Client: The target is a RidA family protein: MSRHLFLVAALAAMSGCASTALQPERTCFHSMEQLEQDIGFCQAVRSGNTLHVSGVSAGGTMDSAVRSVYARLDEILEANGLSSANVVRETVFATDLDAFIENKSIRREFYGTSLPAASWVQVQRLYLPSYVVEVELTAEYAK
My starting nanobody is: DVQLVESGGGLVQPGGSLRLSCAASESLSSLYGMAWYRQGPGEQRELVAVISSKRKKDYADSVKGRFTISRDNAKNMVYLLMSNLRPEDTAVYYCNRPNYEPWGQGTQVTVSS

This is the structural model for those sequences.
Amino acid sequence: MSRHLFLVAALAAMSGCASTALQPERTCFHSMEQLEQDIGFCQAVRSGNTLHVSGVSAGGTMDSAVRSVYARLDEILEANGLSSANVVRETVFATDLDAFIENKSIRREFYGTSLPAASWVQVQRLYLPSYVVEVELTAEYAK
Amino acid sequence: DVQLVESGGGLVQPGGSLRLSCAASESLSSLYGMAWYRQGPGEQRELVAVISSKRKKDYADSVKGRFTISRDNAKNMVYLLMSNLRPEDTAVYYCNRPNYEPWGQGTQVTVSS
Repeated sequence: MSRHLFLVAALAAMSGCASTALQPERTCFHSMEQLEQDIGFCQAVRSGNTLHVSGVSAGGTMDSAVRSVYARLDEILEANGLSSANVVRETVFATDLDAFIENKSIRREFYGTSLPAASWVQVQRLYLPSYVVEVELTAEYAK
Repeated sequence: DVQLVESGGGLVQPGGSLRLSCAASESLSSLYGMAWYRQGPGEQRELVAVISSKRKKDYADSVKGRFTISRDNAKNMVYLLMSNLRPEDTAVYYCNRPNYEPWGQGTQVTVSS
């Protein structure tokens, strides 16, 4: 009879911890606010110590598009108090992945010695048919 | 909204030089990167040059060694000095923040062969 009362009390104590972590602090950063609000996204979202950067896309030749994308990513990071040295994750979407790879030196110059985790993938289509590359980032603030 | 007005385009002979100017309606100190793009006949708009807030410069391969981007934050001006111009440099040139919309009217550069 005494073993059954101890098990009920232990289970009730663990339920209360899950209810305290409901709403992480988040801040939306806009580059083109009206367009982003109409579509329903932020150019970047800060959630705690992490900045999540929405994909930046460009068209034209792959050389021009890659330079343009990384220049804009640098602006977005700087506007949020960061640099490429804070980037921990990168994903590249390209409509012609071989063309992107031929231009990887532009990307390498962007990161210098501070290398992110990375994925590079070919896709059939980006948001506009004229887009050839899109890059999204995740960055972290110094603790 | 930031207003950016391009000027300094014109007709030039091959091998000639031009300086394009971009006047910003806001202080360049509050803008980070600045860029020049161009769009030739029947082509998509492409990056020509970019300059960061720390004055780091980058160029399209087709213009390296011939074009120089600069910024004067005191005058709220961005410049593109174009040297040794070629017929393939014929385009409408646009100043903007990197890959930012909307675009201005631009300034026409025509290099006659």
How does it sit?

Consultant: It lies along a target helix, using its framework as well as its CDR loops. Every structure and outcome here is a prediction, with no measurement behind it. Numbering is sequential along each chain, not an antibody scheme.

In the binder's framework, Tyr37, Gln44 and Leu47 hydrogen-bond to target Ser68, Gly60 and Ser64. Binder Asp58 and Asp61 form salt bridges with target Arg67, as binder Arg97 does with target Glu75. Binder Tyr32 and Ser53 meet the helix around target Glu78. In CDR3, Asn99 hydrogen-bonds to the backbone of target Ser57 and, through its own backbone, to target Arg72.

Client: What happens in the first trial, with binder swaps S52K and N99G?

Consultant: The modelled interface deteriorates sharply, leaving no reliable pose. Binder Ser52 only grazes target Asp74, whereas Asn99 engages target Ser57 and Arg72. Glycine removes that side chain and may loosen the loop, but either swap could be responsible.

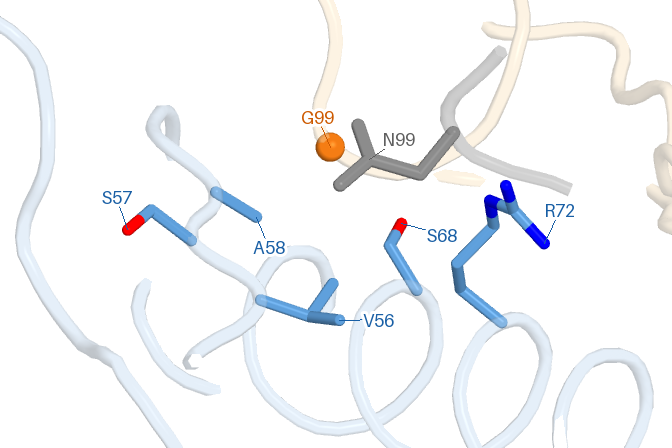
N99G near target Ser57 and Arg72, with the old side chain gray, the new one orange and target residues blue. Dashes in these pictures mark polar contacts in a single prediction; some don't hold up in repeat predictions, and the text doesn't count them.

Client: And S52K with N99Y?

Consultant: This is expected to be a far weaker binder than the start. It cannot be placed with confidence. Tyrosine may crowd the space beside target Arg72, although the lysine shared by both trials remains a suspect.

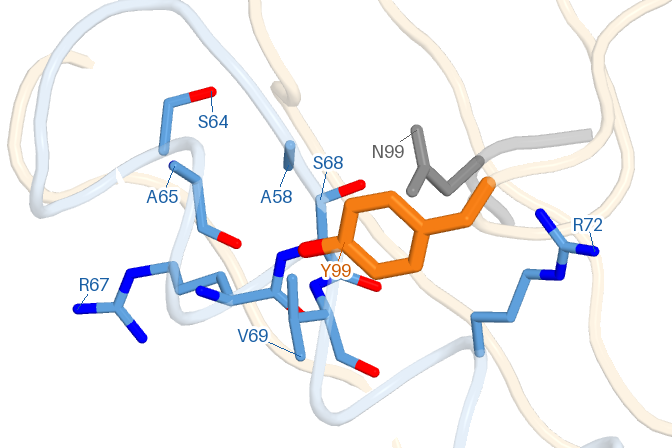
N99Y overlaid on the earlier pose, near target Ser68, Val69 and Arg72.

Client: What about S53G with N99L?

Consultant: Again the modelled interface deteriorates greatly, with no dependable pose. Glycine lacks the hydroxyl that bonds to target Glu78, and leucine's side chain cannot bond to target Ser57. Their effects cannot be separated here.

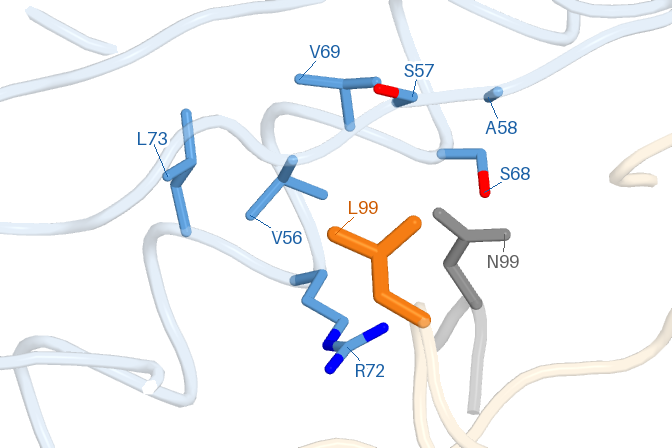
N99L overlaid on the earlier pose, near target Ala58, Val69 and Arg72.

Client: How do K54R and D58S fare?

Consultant: The modelled interface improves, and this becomes the current lead. Binder Lys54 has no lasting contact, but arginine there forms a salt bridge with target Glu78. Binder Ser58 trades aspartate's salt bridge to target Arg67 for a hydrogen bond, and removes a negative charge near target Glu109. Both the added attraction and the relieved repulsion plausibly help.

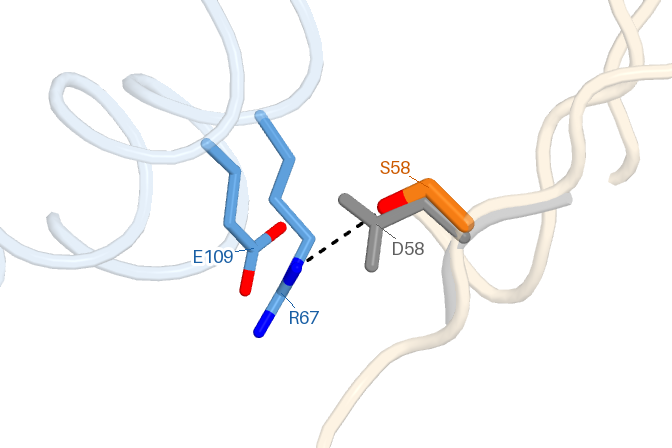
D58S beside target Arg67 and Glu109.

Client: On that lead, what do G33A and N99L do?

Consultant: They give what is expected to be a much weaker binder. Binder Leu99 rests against target Ala58, Ser68 and Val69 but loses asparagine's hydrogen bonds. Binder Ala33, like glycine, scarcely reaches the helix. The pose shifts, and binder Tyr32 loses its packing against target Glu75, Glu78 and Ala79.

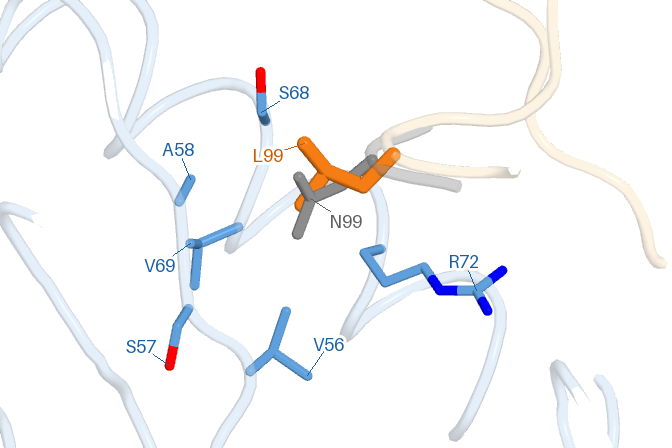
N99L among target Ala58, Ser68 and Val69.

Client: And L31P with N99L?

Consultant: This pair is expected to make a stronger binder, and both swaps enter the current lead. Where binder Leu31 only brushes target Glu75, proline nestles against Glu75, Glu78 and Ala79, taking over from binder Tyr32. Binder Ser30 gains a hydrogen bond to target Glu78, and binder Arg54 adds packing there. Leu99 exchanges its predecessor's hydrogen bonds for a fit among target Ala58, Ser68, Val69 and Arg72. Leucine's value thus seems to depend on the accompanying swap.

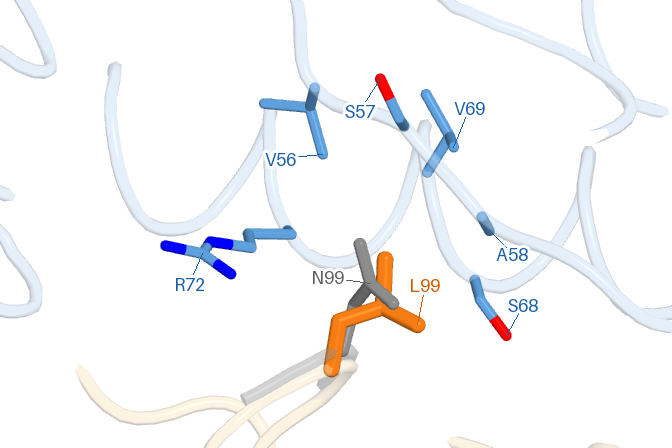
N99L among target Ala58, Ser68, Val69 and Arg72.

Client: What comes of P31M with S58Y?

Consultant: The modelled interface deteriorates severely, and the pose becomes uncertain. Flexible methionine may not reproduce proline's compact fit on the helix, and tyrosine may be too large to replace serine beside target Arg67.

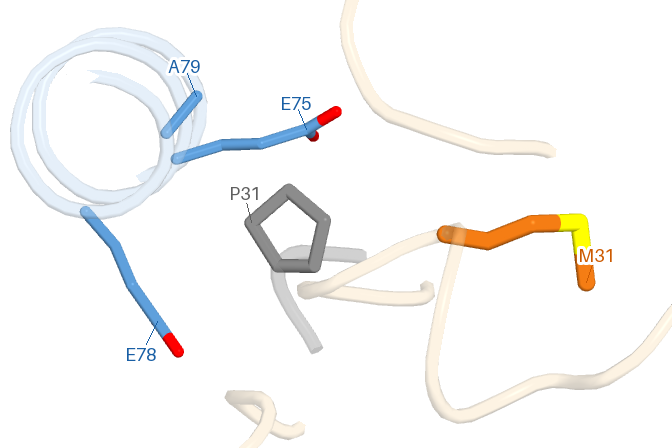
P31M overlaid on the earlier pose, near target Glu75, Glu78 and Ala79.

Client: How about S30T and L99F?

Consultant: A far weaker binder is expected, with no trustworthy placement. Threonine's extra methyl could disturb the hydrogen bond to target Glu78, or phenylalanine could overfill leucine's space by target Val69.

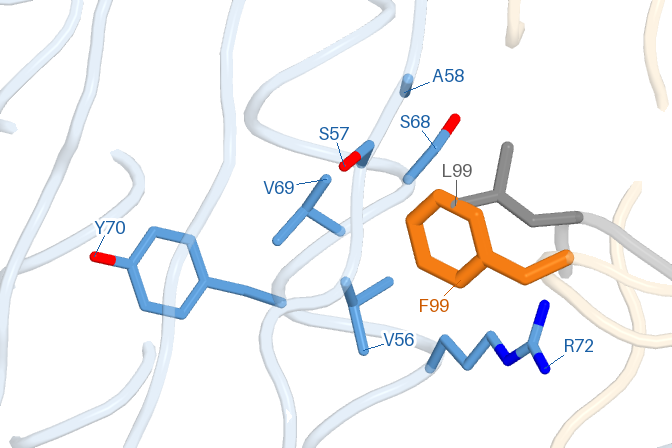
L99F overlaid on the earlier pose, near target Ser68, Val69 and Arg72.

Client: And S30G with R54G?

Consultant: The modelled interface deteriorates drastically, and no clear pose emerges. Both original side chains hold target Glu78, one by a hydrogen bond and one by a salt bridge. Losing those contacts, or making the loops more flexible, could account for it.

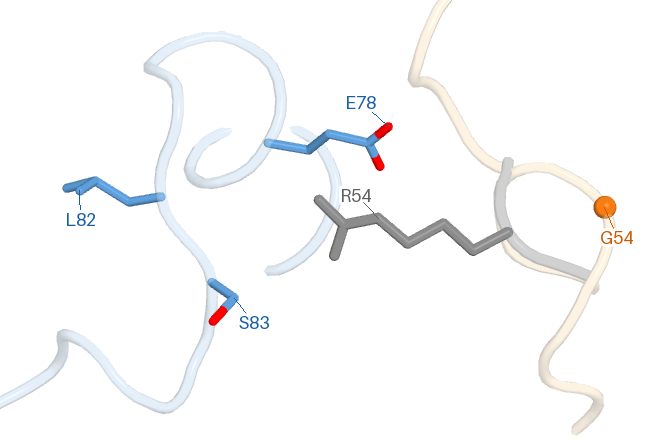
R54G overlaid on the earlier pose, near target Glu78.

Client: What do Y32F and S58D give?

Consultant: This is expected to be a much weaker binder, and its position is unresolved. Binder Tyr32 now only skims target Glu75. Aspartate replaces the serine bonded to target Arg67 and may revive repulsion with target Glu109. Yet the starting design docks with Asp58, so that charge is an incomplete explanation.

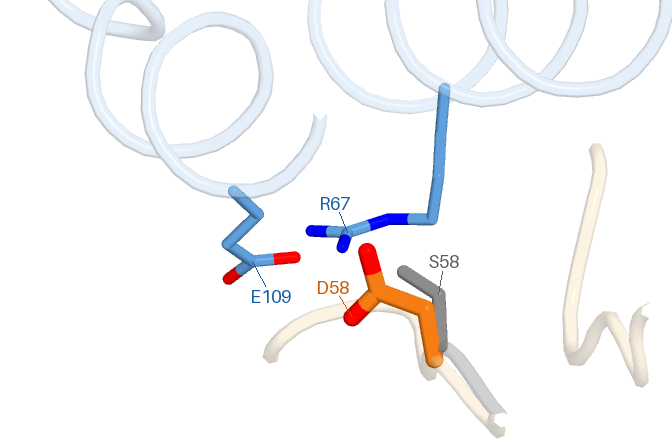
S58D overlaid on the earlier pose, beside target Arg67 and Glu109.

Client: What about L99N with Y100Q?

Consultant: The modelled interface deteriorates, though less drastically. Binder Asn99 recovers the bond to target Ser57's backbone but gives up leucine's packing. Binder Gln100 hardly reaches target Met32 and Arg72, which tyrosine leans against. Binder Pro98 also slips off target Arg72, while the backbone of binder Gly33 gains a bond to target Glu75. The new hydrogen bonds apparently do not repay the lost packing.

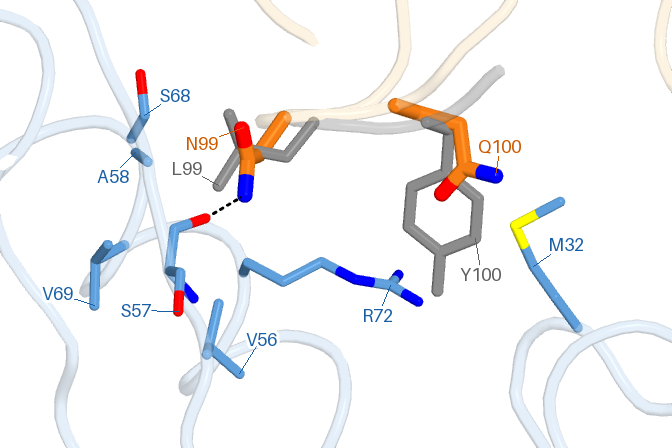
L99N and Y100Q near target Met32, Ser57 and Arg72.

Client: And Y32H with S58I?

Consultant: Expect a far weaker binder, with no convincing pose. Isoleucine cannot make serine's side-chain hydrogen bond to target Arg67. Binder Tyr32 has little direct contact to lose, though histidine might alter its loop.

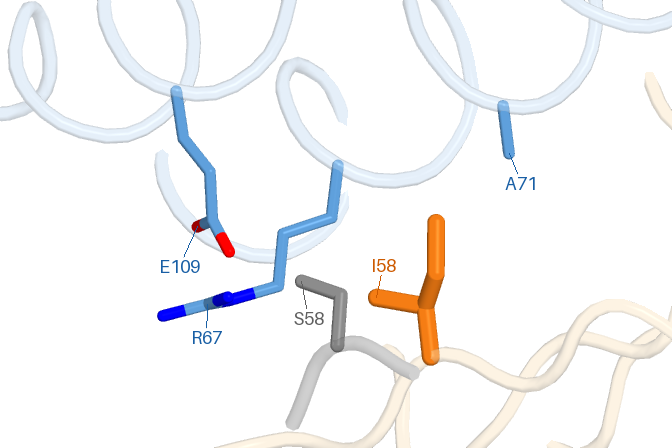
S58I near target Arg67, Ala71 and Glu109.

Client: How does S58Y do with L99W?

Consultant: The modelled interface deteriorates greatly, and the binder finds no settled position. Large rings replace both the serine bonded to target Arg67 and the leucine tucked against target Val69, so crowding at either site is plausible.

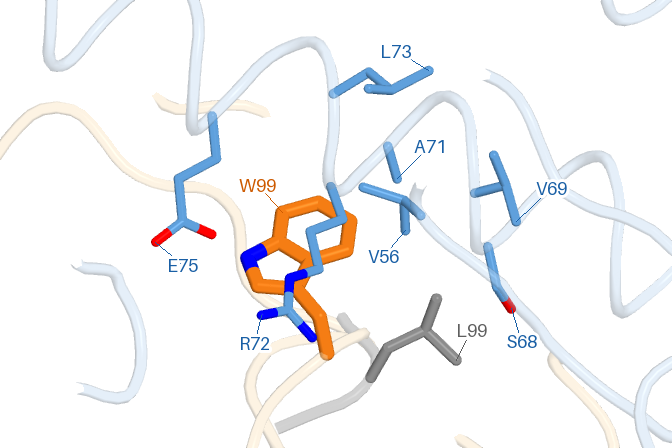
L99W overlaid on the earlier pose, near target Ser68, Val69 and Arg72.

Client: What happens with R54G and K57I?

Consultant: The modelled interface holds about level, so the current lead stays. Binder position 54 loses its salt bridge and packing with target Glu78, while position 57 makes no persistent contact either way. Unless isoleucine compensates, that bridge seems dispensable. This points to S30G, or the combined loss, in the earlier double-glycine trial.

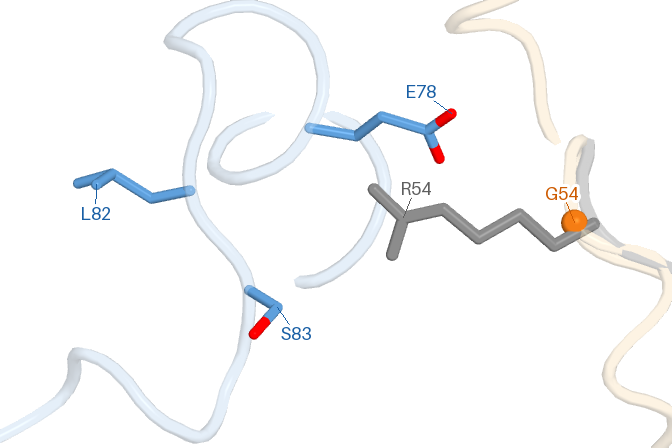
R54G near target Glu78, Leu82 and Ser83.

Client: And G33H with L99I?

Consultant: The modelled interface improves, making this the current lead. Binder Gly33 has only a glancing contact with target Glu75. Histidine lies against target Asp74 and Glu75, hydrogen-bonding to the former and, through its backbone, to the latter. Binder Ile99 keeps the packing with target Ser68, Val69 and Arg72 but not Ala58, and binder Arg54 eases off target Glu78. Histidine's new contacts are an attractive explanation, but the trial does not isolate them.

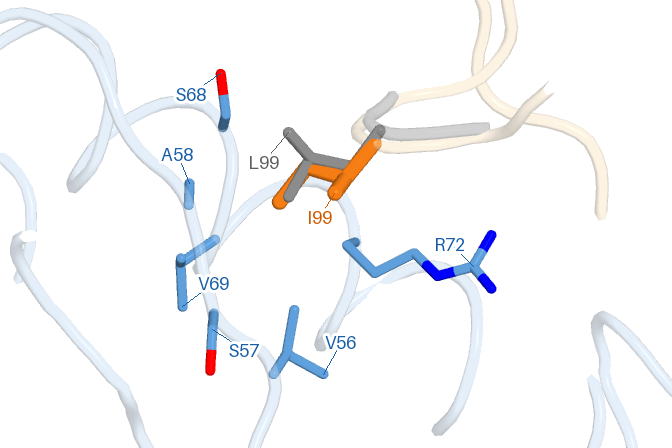
L99I among target Ser68, Val69 and Arg72.

Client: What about R54A with Y59R?

Consultant: This is expected to be a far weaker binder, without a credible pose. Binder Arg54 now merely grazes target Glu78, and binder Tyr59 bonds to target Arg67 through its backbone, so the contacts do not readily explain the drop. The new arginine might repel target Arg67 or unsettle that backbone.

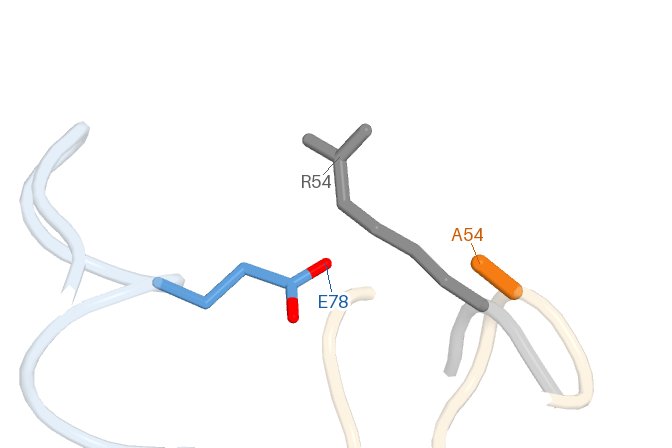
R54A overlaid on the earlier pose, near target Glu78.

Client: Which design comes out best overall?

Consultant: The one carrying L31P, G33H, K54R, D58S and N99I relative to the start: DVQLVESGGGLVQPGGSLRLSCAASESLSSPYHMAWYRQGPGEQRELVAVISSRRKKSYADSVKGRFTISRDNAKNMVYLLMSNLRPEDTAVYYCNRPIYEPWGQGTQVTVSS
It is expected to be a far stronger binder than the starting nanobody, and its interface is confidently predicted.

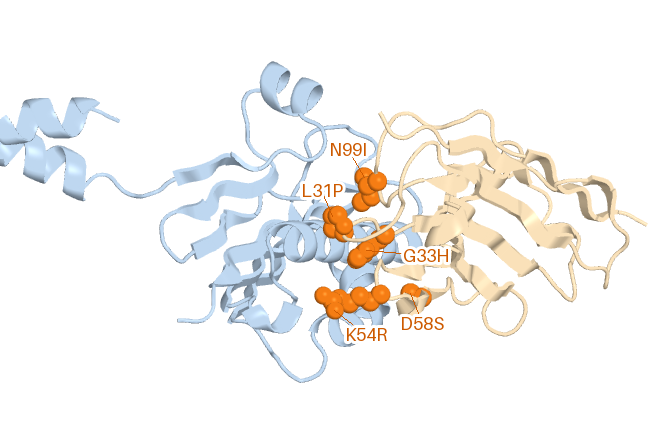
The whole final complex, with the target pale blue, the binder pale orange and side chains that differ from the start as orange spheres.

Client: So what does this target want from a binder?

Consultant: The predictions favor hydrogen-bond donors and compact packing along the acidic stretch of its helix. Binder Ser30 and Ser53 bond to target Glu78, binder Pro31 covers target Glu78 and Ala79, and binder His33 engages target Asp74 and Glu75, with binder Arg97 pairing with that glutamate too.

In CDR3, they favor a medium aliphatic side chain, leucine or isoleucine, at position 99 against target Ser68, Val69 and Arg72, flanked by the rings of binder Pro98 and Tyr100. At binder position 58, they favor small, neutral serine, which can bond to target Arg67 without repelling target Glu109. Binder Tyr37, Gln44, Glu46, Leu47, Tyr59 and Asp61 hold the target from Gly60 to Ser68, while the salt bridge from binder position 54 looks optional.

They disfavor designs with aromatics at binder position 99, bulky or acidic residues at 58, or replacements for Ser30. Because the swaps all come in pairs, these are tendencies, and the same residue can fare very differently with another partner.